The target is ribonuclease P protein component 4 from Methanolacinia, or possibly one domain of it: MAPRRNKNTERKIAEERIERLFEAAHTVYEKDPSLSGRYVILAIKIAMKYRVKIPDRYRHSYCRKCFSFFSPGNNTRTRINSGKVTLTCTNCGYIRRYPIKERR

The starting binder is a nanobody, numbered sequentially along its chain: QVQLQESGGGLVQAGGSLRLSCAASGNSFSDYNYGWYRQAPGKEREFVAAIYSLGRTNYADSVKGRFTISRDNAKNTVYLQMNSLKPEDTAVYYCASGWPEYWGQGTQVTVSS

Structure prediction before any mutation:
Amino acid sequence: MAPRRNKNTERKIAEERIERLFEAAHTVYEKDPSLSGRYVILAIKIAMKYRVKIPDRYRHSYCRKCFSFFSPGNNTRTRINSGKVTLTCTNCGYIRRYPIKERR
Amino acid sequence: QVQLQESGGGLVQAGGSLRLSCAASGNSFSDYNYGWYRQAPGKEREFVAAIYSLGRTNYADSVKGRFTISRDNAKNTVYLQMNSLKPEDTAVYYCASGWPEYWGQGTQVTVSS
């Protein structure tokens, strides 16, 4: 029976797996969007299990409702009205709204 | 946290070329995705091009083959090379980072016939 890994080692392995899954989701999206979404879901499950955060560059790269990996211009629509960004997932209609940043 | 400043806009004749720059300040330039969006008068802001932290690019159909997005991690700068410009490309061009979260102030591009 192998000794139990310490939590620091487990979290490091989990972070590497999450990174690879998002890279795979990105790579496969154009040919198989459904598989891309499955990779996103698996990455999220790993992050929850090992209490690690999704890297910042991927935190907003997928739909929070349907878990489609976002490909800007393909499955998202961005509108700017009255200082607010409206981001729509065109696969399921989920809408995020947030203010424009970088105004003085 | 991220501040973006576009430059390189101007007036150009149809068929001409222009290169936009987006200087980024803030943490971890190489870790972020960047994109260009544009807004013509009376129209909503639309996607033009994106470059991801891992190097993949994506383009709107209306600019494929004419525009090239690139990044220079040493200079913390994103570029949009625009060739074969058309009057329809006239707009304010915005640099954005994330998906997107941060926006620049915009640079005007005007293409005369």
């Amino acid at each position: 029976m192998a000794p139990r890994r310490n939590k620091n080692t487990e979290r490091k392995i989990a972070e590497e797996r999450i990174e690879r899954l998002f890279e795979a989701a990105h790579t496969v999206y154009e040919k198989d969007p459904s598989l891309s979404g499955r990779y996103v879901i698996l990455a999220i499950k790993i992050a929850m299990k090992y209490r690690v955060k999704i890297p910042d560059r991927y935190r907003h790269s997928y739909c929070r409702k349907c878990f489609s990996f976002f490909s800007p211009g393909n499955n998202t629509r961005t509108r700017i009205n009255s200082g607010k960004v409206t981001l729509t997932c065109t696969n399921c209609g989920y809408i995020r709204r947030y203010p424009i940043k970088e105004r003085r | 946290q991220v501040q973006l400043q576009e430059s390189g806009g101007g007036l150009v004749q149809a068929g001409g070329s222009l290169r936009l720059s987006c200087a980024a300040s803030g943490n971890s330039f190489s870790d972020y995705n960047y994109g260009w969006y544009r807004q013509a008068p009376g129209k909503e802001r639309e996607f033009v091009a994106a470059i991801y932290s891992l190097g993949r690019t994506n383009y709107a159909d209306s600019v494929k083959g004419r525009f090239t997005i690139s990044r220079d991690n040493a200079k913390n700068t994103v570029y949009l090379q625009m060739n074969s410009l058309k009057p329809e490309d006239t707009a304010v061009y915005y640099c954005a980072s994330g998906w997107p979260e941060y926006w620049g102030q915009g640079t005007q591009v005007t293409v005369s016939s």

The site combines target helices, strands and loops. The binder's CDR3 residue Trp99 lies against the target's His60, Ser61, Phe69, Phe70 and Pro72. Binder Asp31 in CDR1 and Arg56 in CDR2 form salt bridges with the helical residues Arg57 and Glu30, while the framework covers the target strand carrying Thr78 and Ile80. All structures and binding outcomes here come from computation, not experiment.

## Variant 1: Y102P

With Y102P, the binder likely ranks below the running best, the starting design. Its CDR3 Tyr102 packs against target Lys101, whereas the variant has no reliable pose. Proline removes the aromatic ring and constrains the backbone, and either could matter.

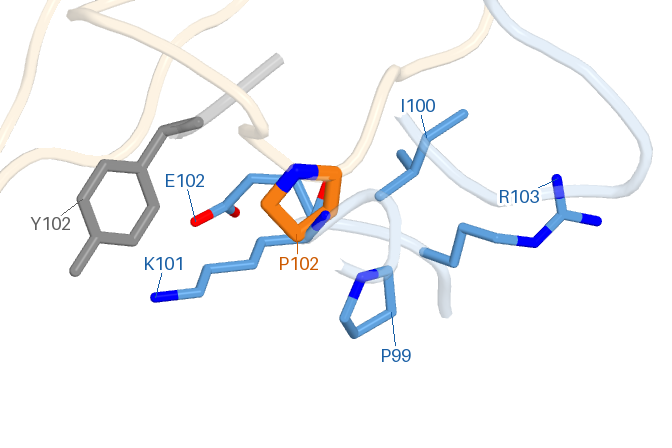
Y102P overlaid on the earlier pose near target Ile100, Lys101 and Arg103, with the old side chain gray, the new one orange and target residues blue. These views use one predicted model apiece and draw its polar contacts as dashes; the description keeps to bonds found in a majority of the models.

## Variant 2: G98D/W99F

The G98D/W99F variant is predicted to bind less strongly than the running best. In CDR3, Gly98 has no steady target contact, but Trp99 packs broadly and hydrogen-bonds to the backbone of target Arg57. Phenylalanine lacks the ring NH, and aspartate adds charge next door. The pose is uncertain, and neither swap can be blamed alone.

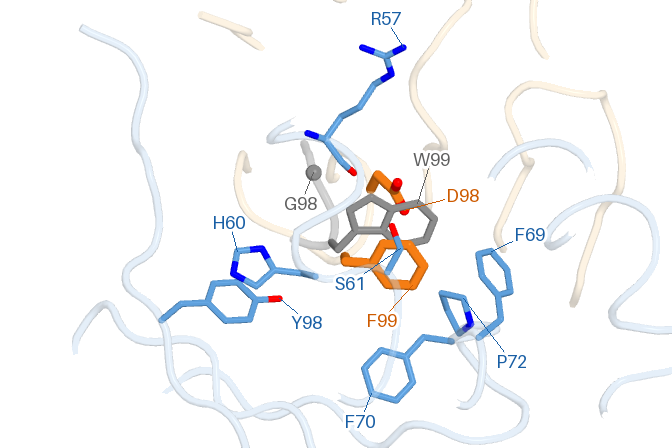
G98D/W99F beside target His60, Phe69, Phe70 and Pro72.

## Variant 3: S53M/R56S

If S53M/R56S is made, binding is likely to be poorer. These CDR2 swaps enlarge Ser53, which has no stable contact, and remove the charge that pairs Arg56 with target Glu30. The lost salt bridge may contribute, though no dependable pose confirms it.

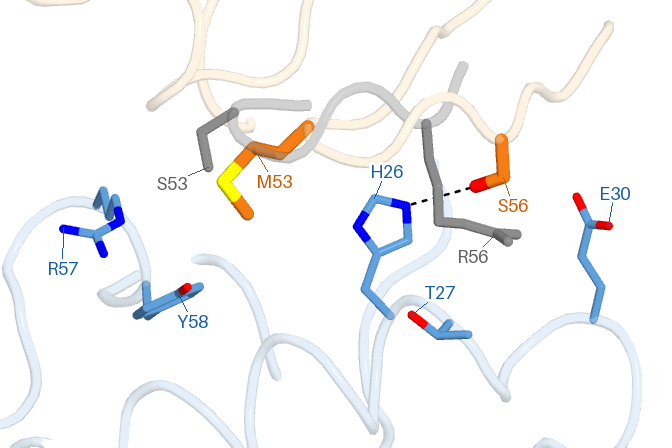
S53M/R56S near target His26, Thr27 and Glu30.

## Variant 4: P100V

P100V lowers predicted binding relative to the running best. The backbone of the binder's Pro100 hydrogen-bonds to target Tyr98, and the variant cannot be placed with confidence. Valine could offer the same carbonyl, so proline's value may lie in shaping CDR3.

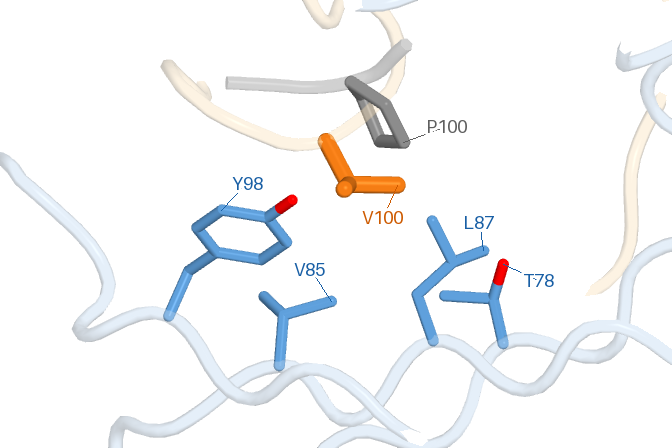
P100V among target Thr78, Val85, Leu87 and Tyr98.

## Variant 5: N58S/W99H

With N58S/W99H, the binder likely ranks alongside the running best, which stays unchanged. In CDR2, Ser58 keeps asparagine's hydrogen bond to the backbone of target Pro72 and adds one to Asn74. His99 retains only His60 among tryptophan's partners, but packs against target Tyr98 and bonds to it through the backbone. Binder Tyr52 also gains a hydrogen bond to the target's Phe70 backbone. These gains may offset the smaller ring.

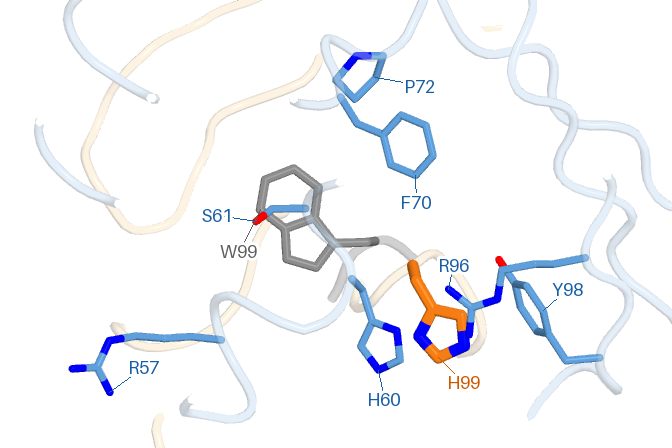
W99H near target His60, Phe70, Pro72 and Tyr98.

## Variant 6: R56V/Y102F

The R56V/Y102F variant is expected to bind more weakly than the running best, and its pose is unresolved. Valine cannot replace the binder's salt bridge to target Glu30, while phenylalanine drops the hydroxyl from the ring beside target Lys101. Their effects cannot be separated.

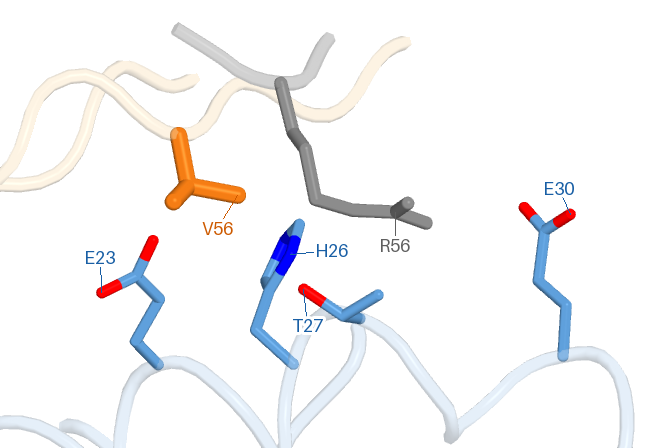
R56V facing target Glu23, His26, Thr27 and Glu30.

## Variant 7: Y32I/R56K/E101D

If Y32I/R56K/E101D is made, binding is likely to be better, and this becomes the running best. Binder position 32, in CDR1, has no steady contact before or after. Lys56 stays positive but packs against target Glu30 in place of the salt bridge, so that bridge appears dispensable.

In CDR3, Glu101 packs against target His60. The shorter Asp101 hydrogen-bonds to it and pairs backbones with target Lys101, while binder Trp99 gains packing on target Tyr58. A closer CDR3 fit is a plausible explanation, although no swap is isolated.

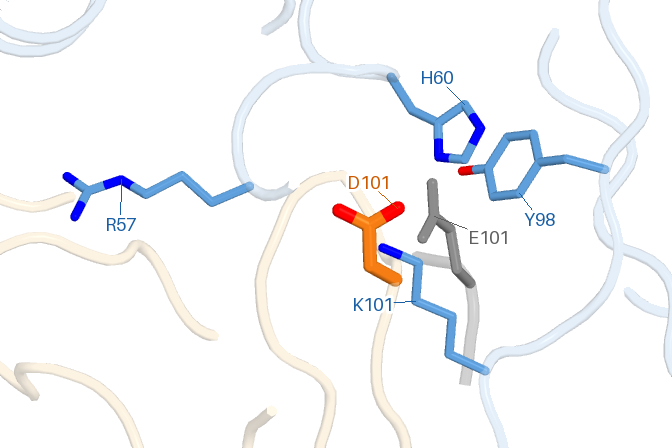
E101D beside target Arg57, His60, Tyr98 and Lys101.

## Variant 8: Y52N/S53R/W99H

Y52N/S53R/W99H brings predicted binding down from the running best. In that design, CDR2's Tyr52 touches target Glu30 and hydrogen-bonds to Ser71, Ser53 rests against His26, and Trp99 bonds to the Phe70 backbone. The variant shrinks both aromatic residues and adds a long, charged arginine. Without a trustworthy pose, the cause remains open.

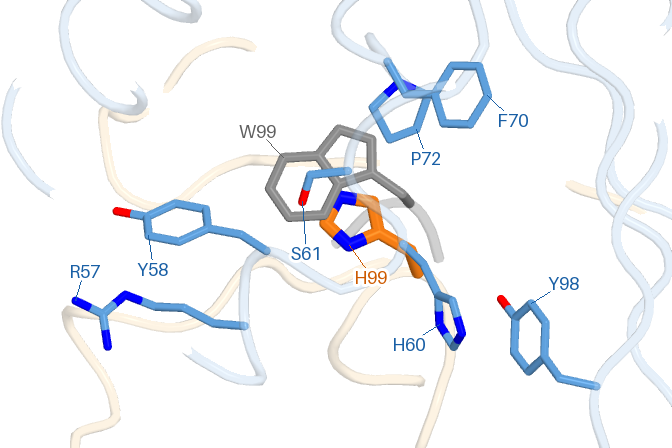
W99H near target Tyr58, His60, Phe70 and Pro72.

## Variant 9: N27K

With N27K, the binder likely ranks level with the running best, and the swap is not kept. Neither side chain at this CDR1 position contacts the target consistently, which may explain why the added charge matters little.

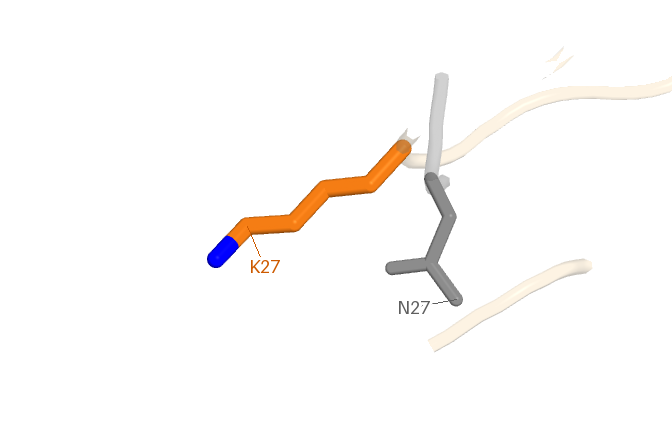
N27K, with no target residue close enough to be drawn.

## Variant 10: D31E/W99N

The D31E/W99N variant is predicted to bind far less strongly than the running best. Binder Asp31 now only grazes target His26 and Arg57, whereas Trp99 packs extensively. No reliable pose emerges, but the likelier culprit is the small, polar asparagine, which cannot cover the same nonpolar surface.

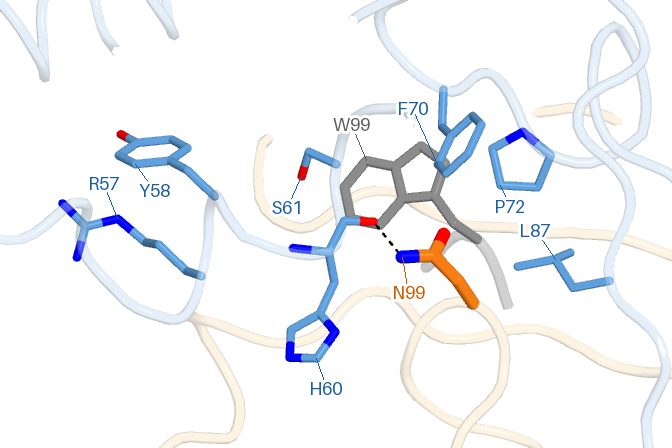
W99N near target Tyr58, His60, Phe70 and Pro72.

## Variant 11: D31E/K56H

If D31E/K56H is made, binding is likely to be poorer. Binder Glu31 merely brushes target Arg57. His56 gives up lysine's contact with target Glu30 to pack against and hydrogen-bond with His26. Meanwhile, Trp99 loses target Tyr58 and Phe69, suggesting that a new bond at the edge does not repay looser central packing.

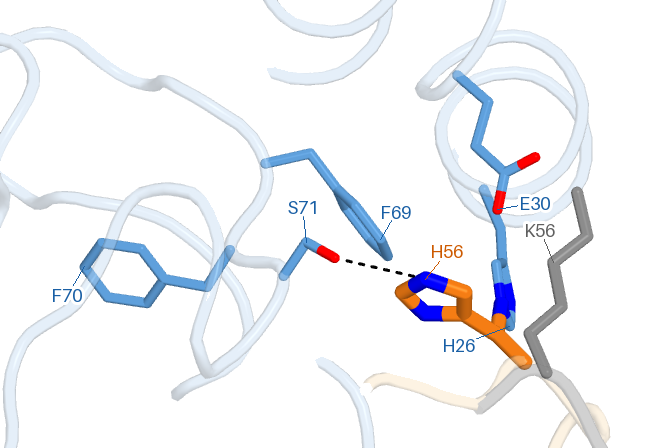
K56H near target His26, Glu30 and Ser71, with the old binder overlaid on the new pose.

## Variant 12: S30T/Y52L

S30T/Y52L raises predicted binding and becomes the running best. In CDR1, Thr30 just reaches target Arg57, where serine had no steady contact. Leu52 gives up tyrosine's hydrogen bond to target Ser71 and only skims His26, Glu30, Ser71 and Pro72. However, binder Asn33 now packs on Pro72, and Asn58 bonds to Ser71. Removing the large ring may let these neighbors settle closer, though Thr30 could also contribute.

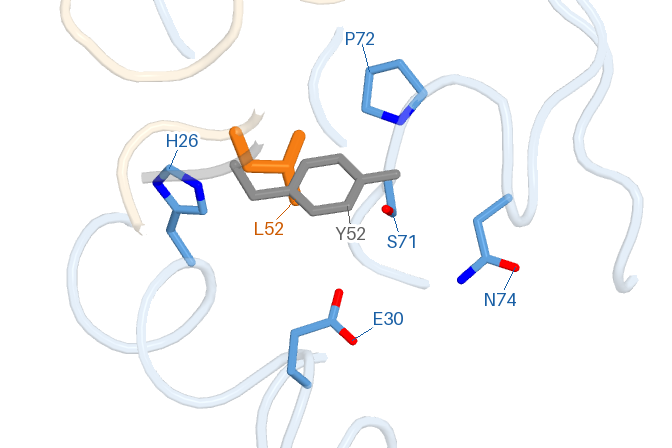
Y52L among target His26, Glu30, Ser71 and Pro72.

## Variant 13: A50Y

With A50Y, the binder likely ranks below the running best. Both alanine and tyrosine at this CDR2 position pack on target Pro72. With tyrosine, binder Asn33 loses Pro72 and Trp99 loses its backbone hydrogen bond to target Tyr98. The ring probably crowds a space that a methyl group already fills.

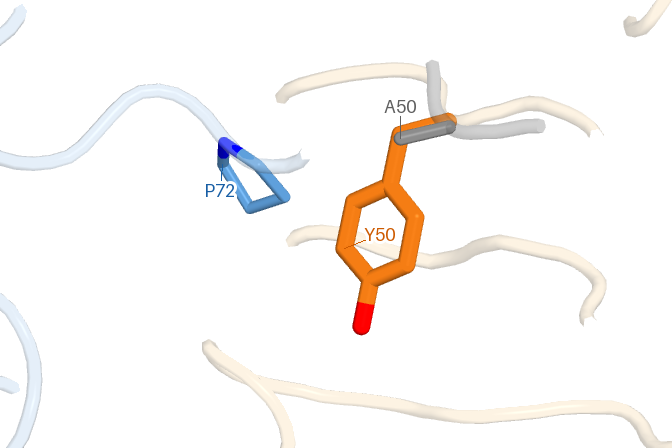
A50Y against target Pro72.

## Variant 14: L52N

The L52N variant is predicted to bind more strongly and takes over as the running best. The binder's Asn52 packs against target His26, replacing leucine's scattered, glancing contacts. A compact polar group may suit this partly polar surface. Asn52 also appears in the weaker variant 8, which suggests that the accompanying swaps or the different background account for that loss.

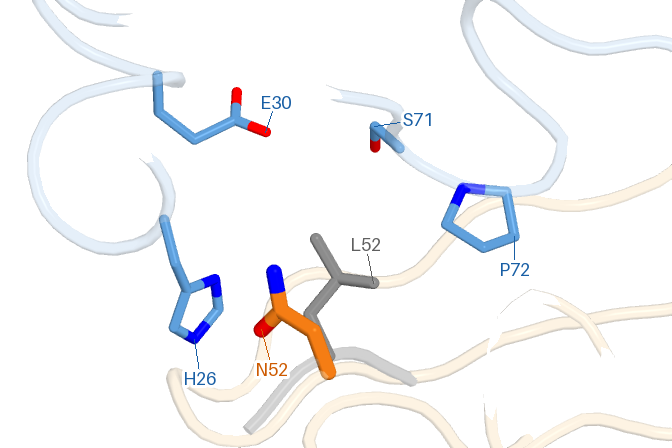
L52N beside target His26, Glu30, Ser71 and Pro72.

## Variant 15: A50Y/W99Y

If A50Y/W99Y is made, binding is likely to be much poorer. Tyr50 still touches target Pro72, but Tyr99 loses tryptophan's packing on Tyr58 and Phe69 and its hydrogen bonds to Phe70 and Tyr98. Binder Ile32, by now resting on target His26 and Tyr58, loses both, and Asn33 leaves Pro72. New hydrogen bonds from binder Asn58 to target Asn74 and from Trp103 to the Lys101 backbone apparently cannot compensate.

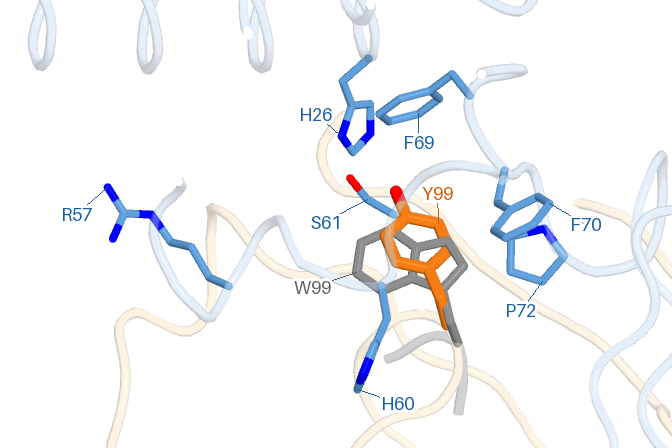
W99Y near target His60, Phe69, Phe70 and Pro72.

## Variant 16: W99Y

W99Y alone sends predicted binding far below the running best. The binder's tyrosine keeps target His60, Ser61, Phe70 and Pro72, but again misses Tyr58, Phe69 and the hydrogen bonds. This isolates position 99 and suggests that tryptophan's broad indole and ring NH provide a fit that tyrosine cannot reproduce.

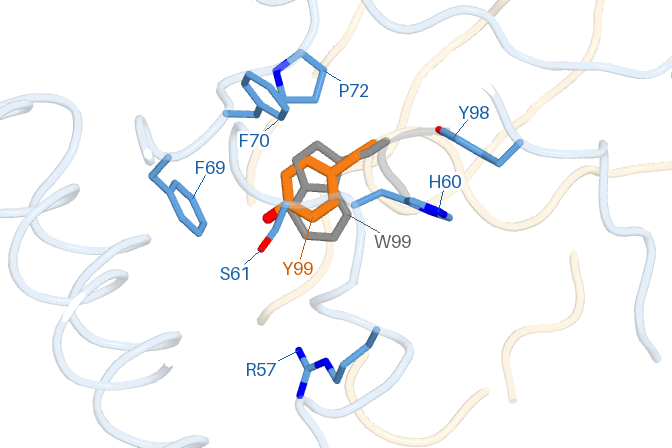
W99Y among target His60, Ser61, Phe69, Phe70 and Tyr98.

## Variant 17: I32V/K56H/Y102L

With I32V/K56H/Y102L, the binder likely ranks far below the running best. The swaps shorten the side chain against target His26 and Tyr58, replace the lysine beside Glu30, and remove the ring on Lys101. The modelled pose is too uncertain to apportion the loss.

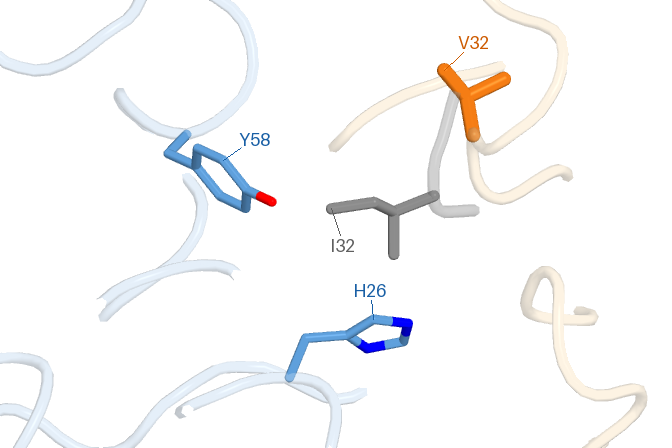
I32V overlaid on the earlier pose beside target His26 and Tyr58.

## What the target wants

The overall best is variant 14, carrying S30T/Y32I/Y52N/R56K/E101D. It is predicted to bind far better than the start, with a confidently modelled interface.

Its sequence is: QVQLQESGGGLVQAGGSLRLSCAASGNSFTDINYGWYRQAPGKEREFVAAINSLGKTNYADSVKGRFTISRDNAKNTVYLQMNSLKPEDTAVYYCASGWPDYWGQGTQVTVSS

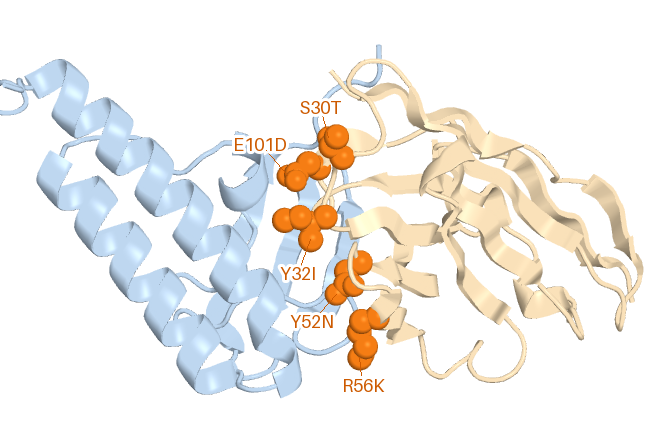
The final complex, with the target pale blue, the binder pale orange and side chains that differ from the start as orange spheres.

The predictions favor a CDR3 anchored by Trp99 against target Tyr58, His60, Ser61, Phe69, Phe70 and Pro72. Around it, they favor binder Pro100 beside target Tyr98, a short acidic Asp101 bonded to His60, and Tyr102 against Lys101. The framework's Tyr37, Arg45, Phe47 and Trp103 extend the packing over target Pro72, Thr78, Ile80 and Ile100, although no variant tests them.

In the other loops, the models prefer a small Ala50 against target Pro72 and a compact, polar Asn52 against His26. The best design also places nonpolar Ile32 on target His26 and Tyr58, positive Lys56 beside Glu30, and hydrogen-bonding Asn58 at Ser71 and Pro72, though none of these is tested alone.

The predictions argue against bulk at binder position 50, valine at 100 and proline at 102. Every variant lacking arginine or lysine at 56 also falls behind, always with other swaps present. Above all, they discourage replacing Trp99: histidine breaks even only once, alongside N58S, and even tyrosine carries a large predicted cost.